Client: One glutamate stands out on this target, the HTH-type transcriptional regulator BetI: it sits on a helix, and two arginines of the starting minibinder reach for it. These are the two chains.
Target sequence: MRRSSEETKAVILAAARERFGTSGFQAATIRAIAADAGIDPAMVMRYYGNKDKLFAAAVEFDLRFPSLEGADRDELGGLLVRHFLERWEGDEALVILLRSSATNDEAAQRMREIFGTQLQPLVASLVPASEARVRAGLIATQILGMAVCRFVLRLQPVVEMTRDEVVEWLGPTIQRYLGPAG
Starting binder sequence: SYYRLLRALLRIYARRLRRRARKIEEAIARGSGDGEIHQLEAQYRSIARSRGEAIEIMRRSRARQ

The two are predicted to dock like this:
């Protein structure tokens, strides 16, 4: 049991991501996920406890911000936009999380946790402390709007922009939120 | 057993990859723009990368036993 737990978890997570990604949180069941994985539902419950916690594991997401040392402060907006685009295009968990967050409390909580533990501290390192929460929030509105339109809704004008074009247009907007009030 | 789990994993990913390939084919057939096709291809690559990562986790776990 203990020696094979990583192997079993890998299969469970693969099955969970498939079900959450195709059927959504509400329609996906522990029994269906377990059946897809070829594993007893009791074992899935032992590893994860409940469907909410299994979902949280399936959509675990790290923004993996690069070091900003040496970067020109006037270029940080563009660098951040490019980083977000590159991070999101290669991450299946993000798409599941974005699709779920409007209607699922666990997904919304995960988004708030990513904001509070990953984005907000980065912004707090760049701007005055009294303004950090508001500036991080405004940055989040722009980044999430772009992500939903490009990767979930696939709104035609946004999908057809190259990464360079998105950086060119959105970068200055993000830069405004990192700059002096005014 | 290990091989039963590996077989299940491969079957799950094969189904996910086939579904994405079909979406790409359908997008090409309906004349979708390059941007949409590139995004569908990126989703395919993301799933393929996840498959490789999951196999590696299982392989390393078995080697430690």
């Amino acid at each position: 049991m203990r020696r094979s737990s990583e192997e079993t978890k890998a299969v469970i997570l693969a099955a969970a991501r498939e079900r959450f990604g195709t059927s959504g949180f509400q329609a996906a069941t522990i029994r269906a996920i377990a059946a897809d994985a070829g594993i007893d539902p009791a074992m899935v419950m032992r590893y994860y406890g409940n469907k909410d916690k299994l979902f949280a594991a399936a959509v675990e997401f790290d923004l993996r911000f690069p070091s900003l040392e040496g970067a020109d402060r006037d270029e940080l907006g563009g660098l951040l936009v490019r980083h977000f685009l590159e991070r999101w295009e290669g991450d299946e968990a993000l798409v599941i999380l974005l699709r779920s967050s409007a209607t699922n409390d666990e997904a919304a909580q995960r988004m708030r946790e990513i904001f509070g533990t990953q984005l907000q501290p980065l912004v707090a390192s760049l701007v005055p402390a009294s303004e950090a929460r508001v500036r991080a929030g405004l940055i989040a509105t722009q980044i999430l709007g772009m992500a939903v339109c490009r990767f979930v809704l696939r709104l035609q004008p946004v999908v057809e922009m190259t990464r360079d074009e998105v950086v060119e247009w959105l970068g200055p907007t993000i830069q405004r939120y990192l700059g002096p009030a005014g | 057993s290990y091989y039963r789990l590996l077989r299940a994993l491969l079957r799950i990913y094969a189904r996910r990859l086939r579904r994405r390939a079909r979406k790409i084919e359908e997008a090409i057939a309906r004349g979708s723009g390059d941007g949409e096709i590139h995004q569908l291809e990126a989703q395919y690559r993301s799933i393929a990368r996840s498959r490789g990562e999951a196999i590696e986790i299982m392989r390393r776990s078995r080697a430690r036993q």
The glutamate is the target's E18. What surrounds it, and how far can we trust what we say about it?

Consultant: Both the structures and the verdicts on binding here are computed, not measured. In the starting model, the binder's R16 forms salt bridges (pairings of opposite charges) with the target's E18 and E92, and the binder's R19 forms another with E18. Both arginines sit on the binder's first helix. Further along that helix, L5, L9, I12 and Y13 cover a greasy strip of the target: V11, A14 and A15, with E7 and I39 at its edge. The binder's second helix adds polar contacts, including a hydrogen bond from G35's backbone to the target's E160. This starting design is the first parent, and each variant is compared with the parent of its moment.

Client: Start at the charged center, then. What does R16→E do?

Consultant: The variant ranks far lower, so the parent stays. R16 is the residue that pairs with the target's E18 and E92. With glutamate there, the model finds no placement it trusts, so no new contacts can be read. The likely reason is charge: an acid now faces two acids.

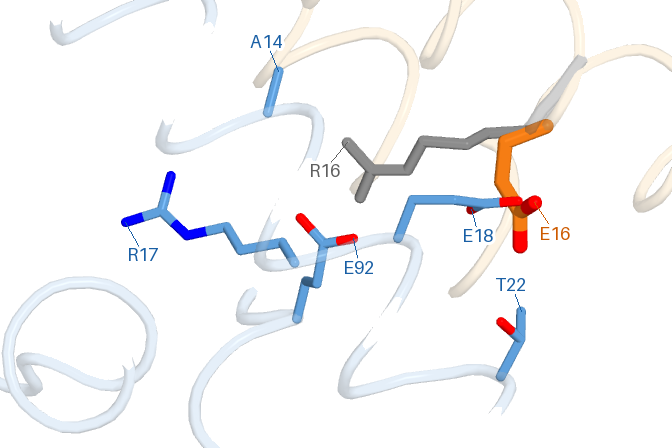
Close-up of R16→E laid onto the earlier design's pose, with the old side chain in gray, the new one in orange and the target's A14, R17, E18, T22 and E92 in blue. Here and below, any dashes link polar atoms that lie close in one sampled model; the text goes by what most predictions agree on, which may be fewer bonds.

Client: Now the greasy strip. Suppose L9→V/R49→L, one replacement on each helix?

Consultant: Predicted binding is weaker, and the parent is kept. L9 rests against the target's V11, and the valine still does. R49, on the second helix, has no lasting contact with the target, and neither does its leucine. The variant even gains a salt bridge from the binder's R20 to E18. Valine's smaller side chain may cover less of the greasy surface, but with two replacements made together, the loss can't be assigned to either.

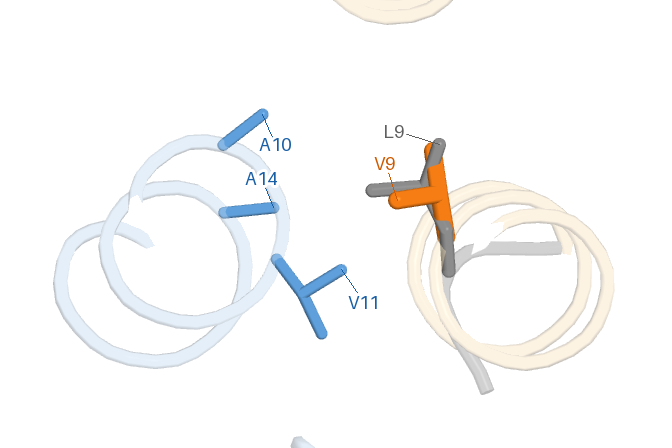
Close-up of L9→V, with the target's A10, V11 and A14.

Client: And a larger side chain at the same place, L9→Y on its own?

Consultant: It is predicted to be strongly damaging, and the parent is unchanged. The leucine's contact with the target's V11 can't be traced in the variant, because the model gives no dependable position for the tyrosine. Tyrosine is bulkier than leucine and carries a polar hydroxyl; either could suit this greasy spot poorly.

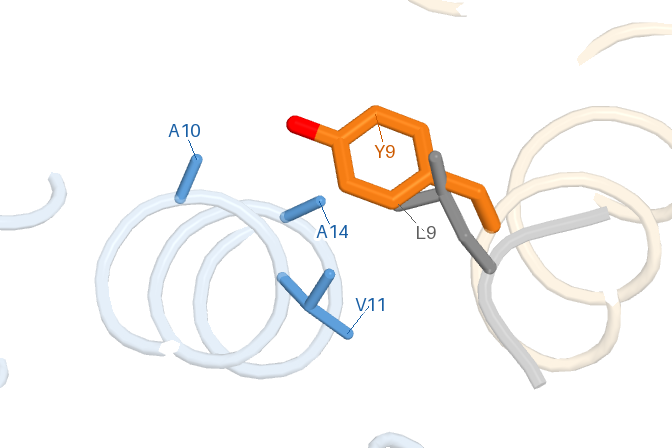
Close-up of L9→Y, with the target's A10, V11 and A14.

Client: Turn to the second helix: D34→R/I57→Y. How does that pair fare?

Consultant: It ranks level with the parent, which stays in place. D34 is only marginally in contact with the target's E160, and so is the arginine that replaces it. I57 has a similarly faint contact with the target's E6, whereas Y57 hydrogen-bonds to E6 and lies against it. Meanwhile the binder's S61 loses its hydrogen bond to the backbone of the target's R3. Gain and loss may offset each other, though the pair doesn't show what each replacement does alone.

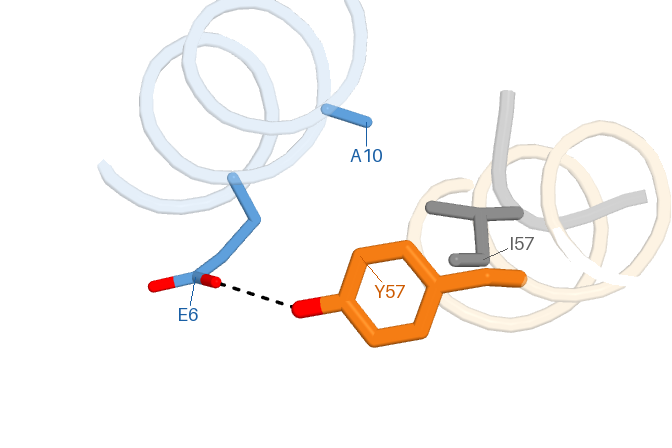
Close-up of I57→Y, with the target's E6 and A10.

Client: What about stripping a side chain away, L5→G?

Consultant: This one ranks far below the parent and isn't carried forward. L5 sits near the start of the first helix and touches the target's E7, V11 and I39. The model can't place the glycine variant reliably. Glycine has no side chain to cover a greasy surface, which probably accounts for much of the damage.

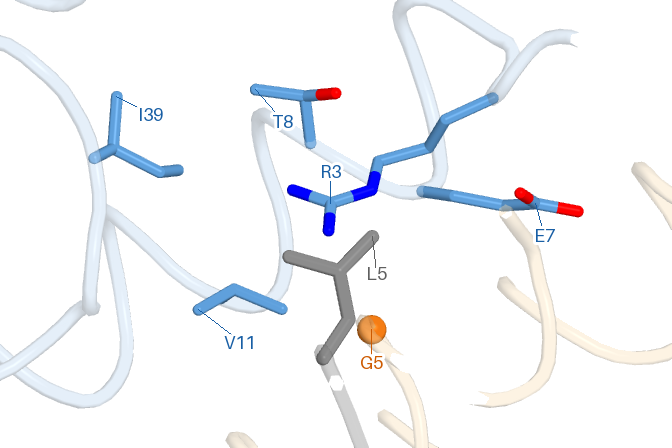
Close-up of L5→G, with the target's R3, E7, T8, V11 and I39.

Client: Then a gentler change there, L5→I?

Consultant: Predicted binding is weaker, though the drop is smaller than with glycine, and the parent remains. The isoleucine still meets the target's E7 and V11 but loses I39. Elsewhere, the binder's I47 comes against E92 and I57 against E6, without rescuing the rank. Leucine and isoleucine are equally greasy and equal in size, so the shape of the side chain seems to matter here.

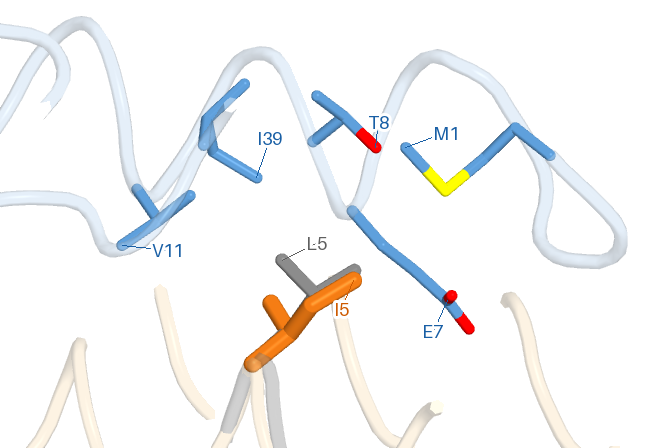
Close-up of L5→I, with the target's M1, E7, T8, V11 and I39.

Client: Further along the first helix, consider I12→V.

Consultant: It is predicted to be advantageous, and this variant becomes the new parent. V12 keeps the contacts I12 had with the target's A14 and A15. The binder's R20 gains a salt bridge with E18, while R4 gives up its hydrogen bond to the backbone of the target's G38. A slightly smaller greasy side chain may sit better against two small alanines. Everything from here on carries V12.

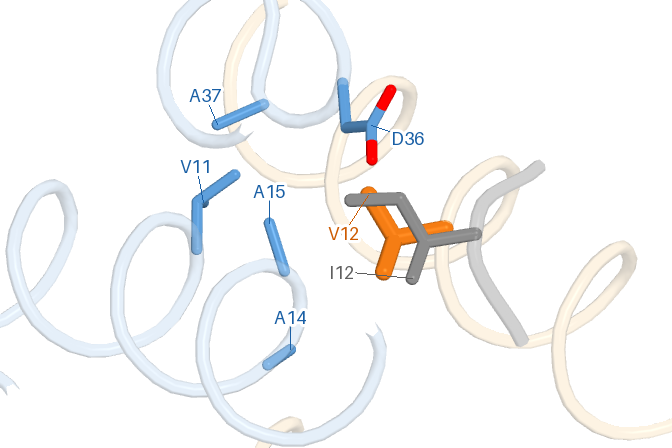
Close-up of I12→V, with the target's V11, A14, A15, D36 and A37.

Client: With V12 in place, what happens with R16→P/R64→E?

Consultant: The variant ranks far lower, and the parent holds. In this parent, R16 also hydrogen-bonds to the backbone of the target's A14, besides pairing with E18 and E92. The proline only rests against E18. Two other contacts vanish: R20's salt bridge with E18 and the hydrogen bond from G35's backbone to E160. E64 does gain contact with the target's R3, including a hydrogen bond from its own backbone. Proline has no charge and fits badly inside a helix, so it is the likelier culprit, but the pair doesn't prove it.

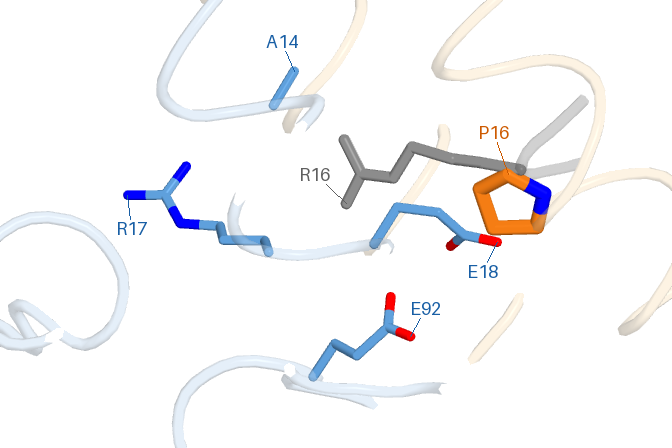
Close-up of R16→P, with the target's A14, R17, E18 and E92.

Client: Y13 is next along. Does Y13→M hold up?

Consultant: No, it is predicted to be severely damaging, and the parent is kept. Y13 lies against the target's A14, and the model has no trustworthy position for the methionine. Methionine is greasy too, but it lacks the tyrosine's aromatic ring and hydroxyl. That one listed contact doesn't explain so large a drop.

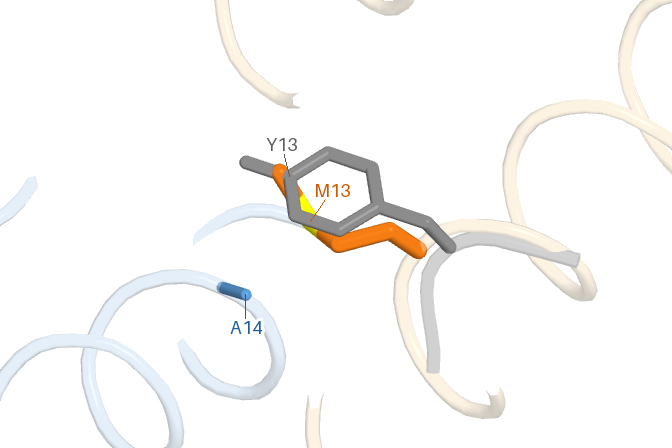
Close-up of Y13→M laid onto the earlier design's pose, with the target's A14.

Client: Try a polar side chain at the greasy end: L5→Q/R11→L.

Consultant: Predicted binding is weaker, so the parent stands. Q5 still touches the target's E7 but no longer reaches V11. R11 has only a faint contact with the target's D36, and L11 has none that lasts. A polar glutamine is a poor partner for a greasy valine, which may explain part of the loss, but R11→L could contribute as well.

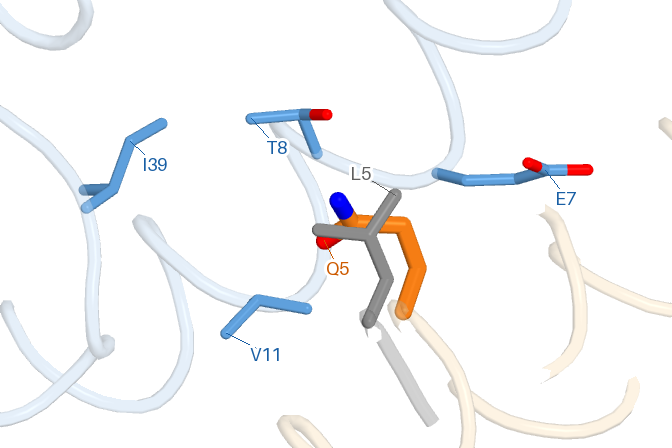
Close-up of L5→Q, with the target's E7, T8, V11 and I39.

Client: Back to E18's other partner. What of R19→E/D34→L?

Consultant: The pair ranks far lower and is dropped. R19 pairs with the target's E18 and rests on T22; E19 hardly meets E18 at all. L34 loses D34's slight contact with E160, and the hydrogen bond from G35's backbone to E160 disappears too. Placing an acid beside E18 should repel it, but the second replacement keeps the blame shared.

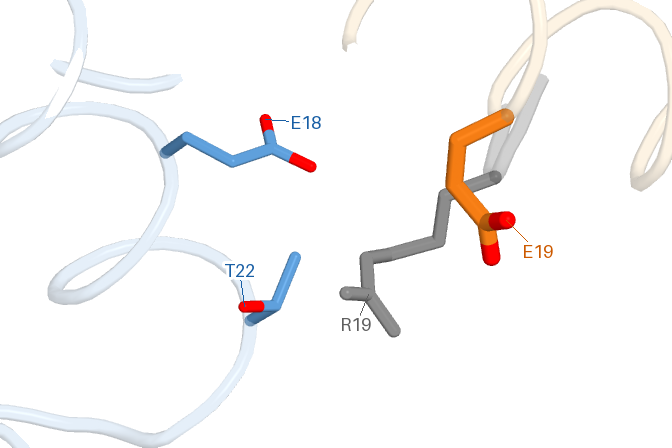
Close-up of R19→E, with the target's E18 and T22.

Client: And an aromatic side chain there, R19→W/R64→E?

Consultant: It ranks lower than the parent, though not by the widest of margins, and is set aside. W19 stays against the target's T22 but gives up the salt bridge with E18. Position 64, near the end of the second helix, has no lasting contact with the target before or after. Losing R19's positive charge is a plausible cause, with the caveat that R64→E also reverses a charge.

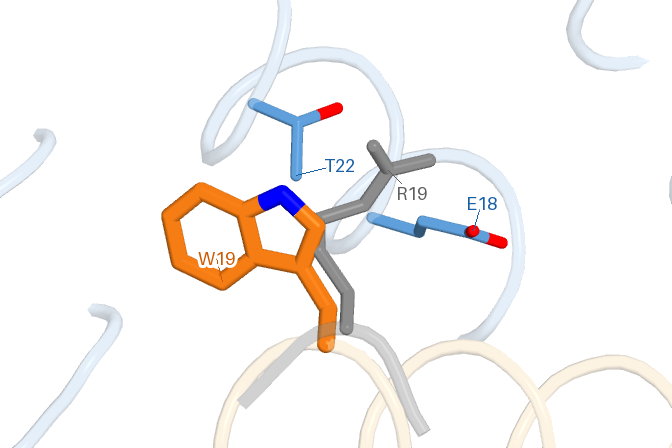
Close-up of R19→W, with the target's E18 and T22.

Client: Return to position 16 with something neutral: R16→M, alone.

Consultant: Predicted binding is much weaker, and the parent is unchanged. R16's salt bridges with E18 and E92, and its hydrogen bond to A14's backbone, have no readable successor, since the model doesn't settle on a position for the methionine. Methionine is long but uncharged, so it can't pair with the two acids.

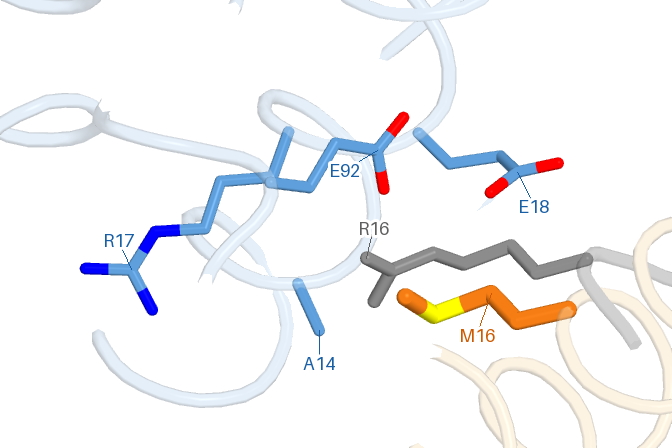
Close-up of R16→M, with the target's A14, R17, E18 and E92.

Client: Does keeping the charge help at position 19? Take R19→K/G35→R.

Consultant: This variant is predicted to be highly damaging, and the parent stays. R19 holds the target's E18 and T22, and G35 offers its backbone to E160. Neither new side chain can be placed with any assurance. Lysine keeps the positive charge, while G35→R puts a large side chain where there was none. That bulk is a reasonable suspect, but the two effects aren't separated.

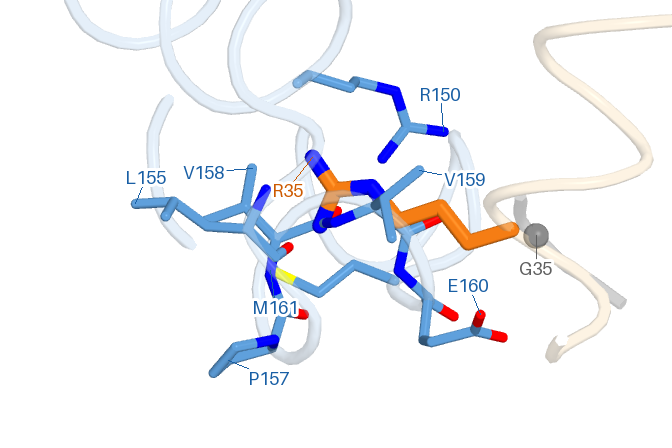
Close-up of G35→R laid onto the earlier design's pose, with the target's R150, L155, P157, V158, V159, E160 and M161.

Client: The same question at position 16, then: R16→K/M58→I?

Consultant: It ranks far lower, and the parent remains. R16 has its contacts with A14, E18 and E92, and M58, on the second helix, rests against the target's E7. The model places neither replacement reliably. Lysine is positive like arginine but has fewer groups for hydrogen bonding, so charge alone may not be enough. M58→I may also be at fault.

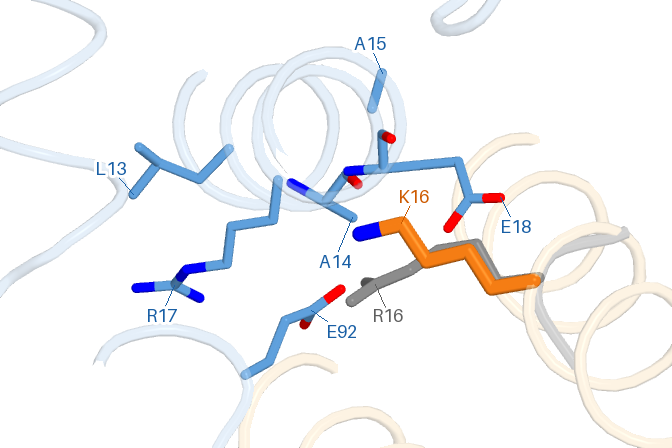
Close-up of R16→K laid onto the earlier design's pose, with the target's L13, A14, A15, R17, E18 and E92.

Client: What does trimming R11 do, with R11→A alone?

Consultant: It is tolerated: the rank is about even, so the parent isn't replaced. R11's faint contact with the target's D36 goes, and the binder's Q39 comes to rest on V159. An arginine that scarcely meets its acid probably adds little.

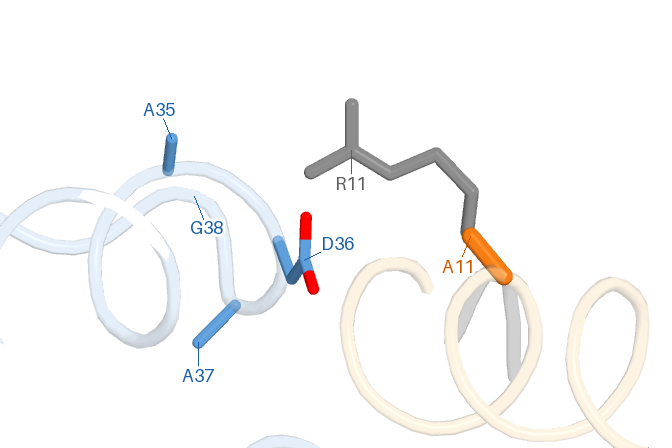
Close-up of R11→A, with the target's A35, D36, A37 and G38.

Client: Now the start of the second helix and the loop before it: S32→A/D34→N.

Consultant: Predicted binding is stronger, and this variant becomes the parent, now carrying V12, A32 and N34. Position 32, in the loop, has no lasting contact with the target either way. N34's backbone now hydrogen-bonds to the target's E160, which D34 hardly meets, and L5 also touches T8. Removing a negative charge near E160 may help, although D34→R did so too, alongside I57→Y, without any gain. The credit belongs to the pair.

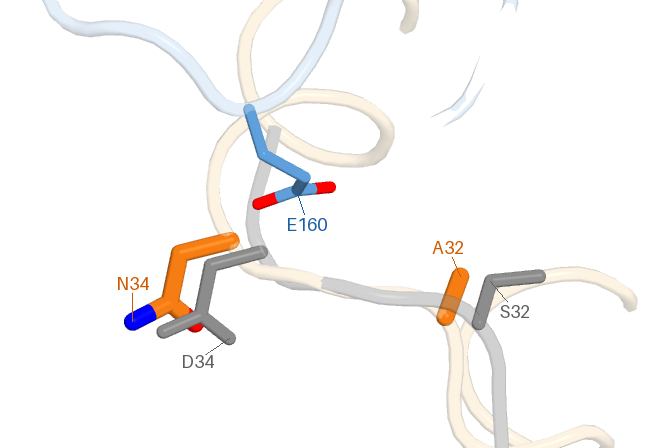
Close-up of D34→N and S32→A, with the target's E160.

Client: And at the tail of the binder, Q65→R?

Consultant: It ranks on a par with the parent, which is kept. Q65 hydrogen-bonds to the backbone of the target's R3 and lies against it. R65 keeps the touch but loses that bond and brings a like charge close to R3. The contacts alone would suggest a loss, so they don't explain the even result.

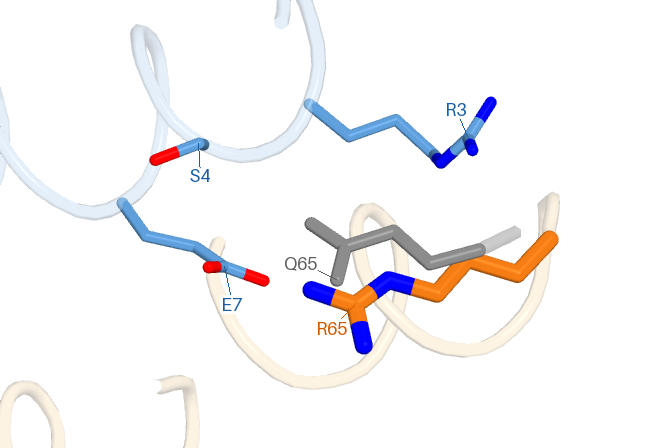
Close-up of Q65→R, with the target's R3, S4 and E7.

Client: Which design ends up on top?

Consultant: The parent with I12→V, S32→A and D34→N. It ranks far above the starting design, and its interface is modelled with confidence.
Best binder sequence: SYYRLLRALLRVYARRLRRRARKIEEAIARGAGNGEIHQLEAQYRSIARSRGEAIEIMRRSRARQ

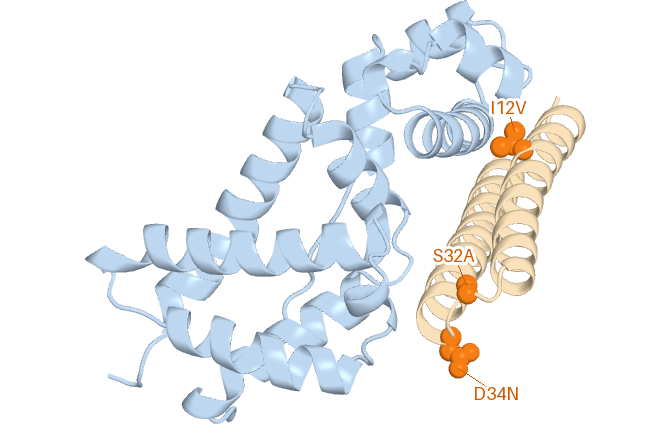
The whole final complex, with the target in pale blue, the binder in pale orange and the side chains that differ from the start as orange spheres.

Client: What, then, does this target want from a binder?

Consultant: Above all, the predictions favor arginine at position 16, facing the target's E18 and E92. Glutamate and methionine each fail badly there alone; proline and lysine fail in pairs, so the case against lysine is less certain. Arginine is also favored at 19, beside E18 and T22, but every test there came with a second replacement.

Along the greasy strip, the predictions favor leucine at 5, where glycine and isoleucine both lose alone. They favor leucine at 9 too: tyrosine fails alone, valine only as part of a pair. Valine beats isoleucine at 12, against A14 and A15. Tyrosine is worth keeping at 13, though methionine is the only alternative tried.

Near E160, asparagine at 34 does well together with alanine at 32. Glycine at 35 looks worth keeping, on the evidence of one paired test. Positions 11 and 65 are more forgiving, since R11→A and Q65→R change little.

What to avoid is an acid facing E18, or a polar or missing side chain against V11. A new contact is no guarantee either: several variants gain one and still rank lower.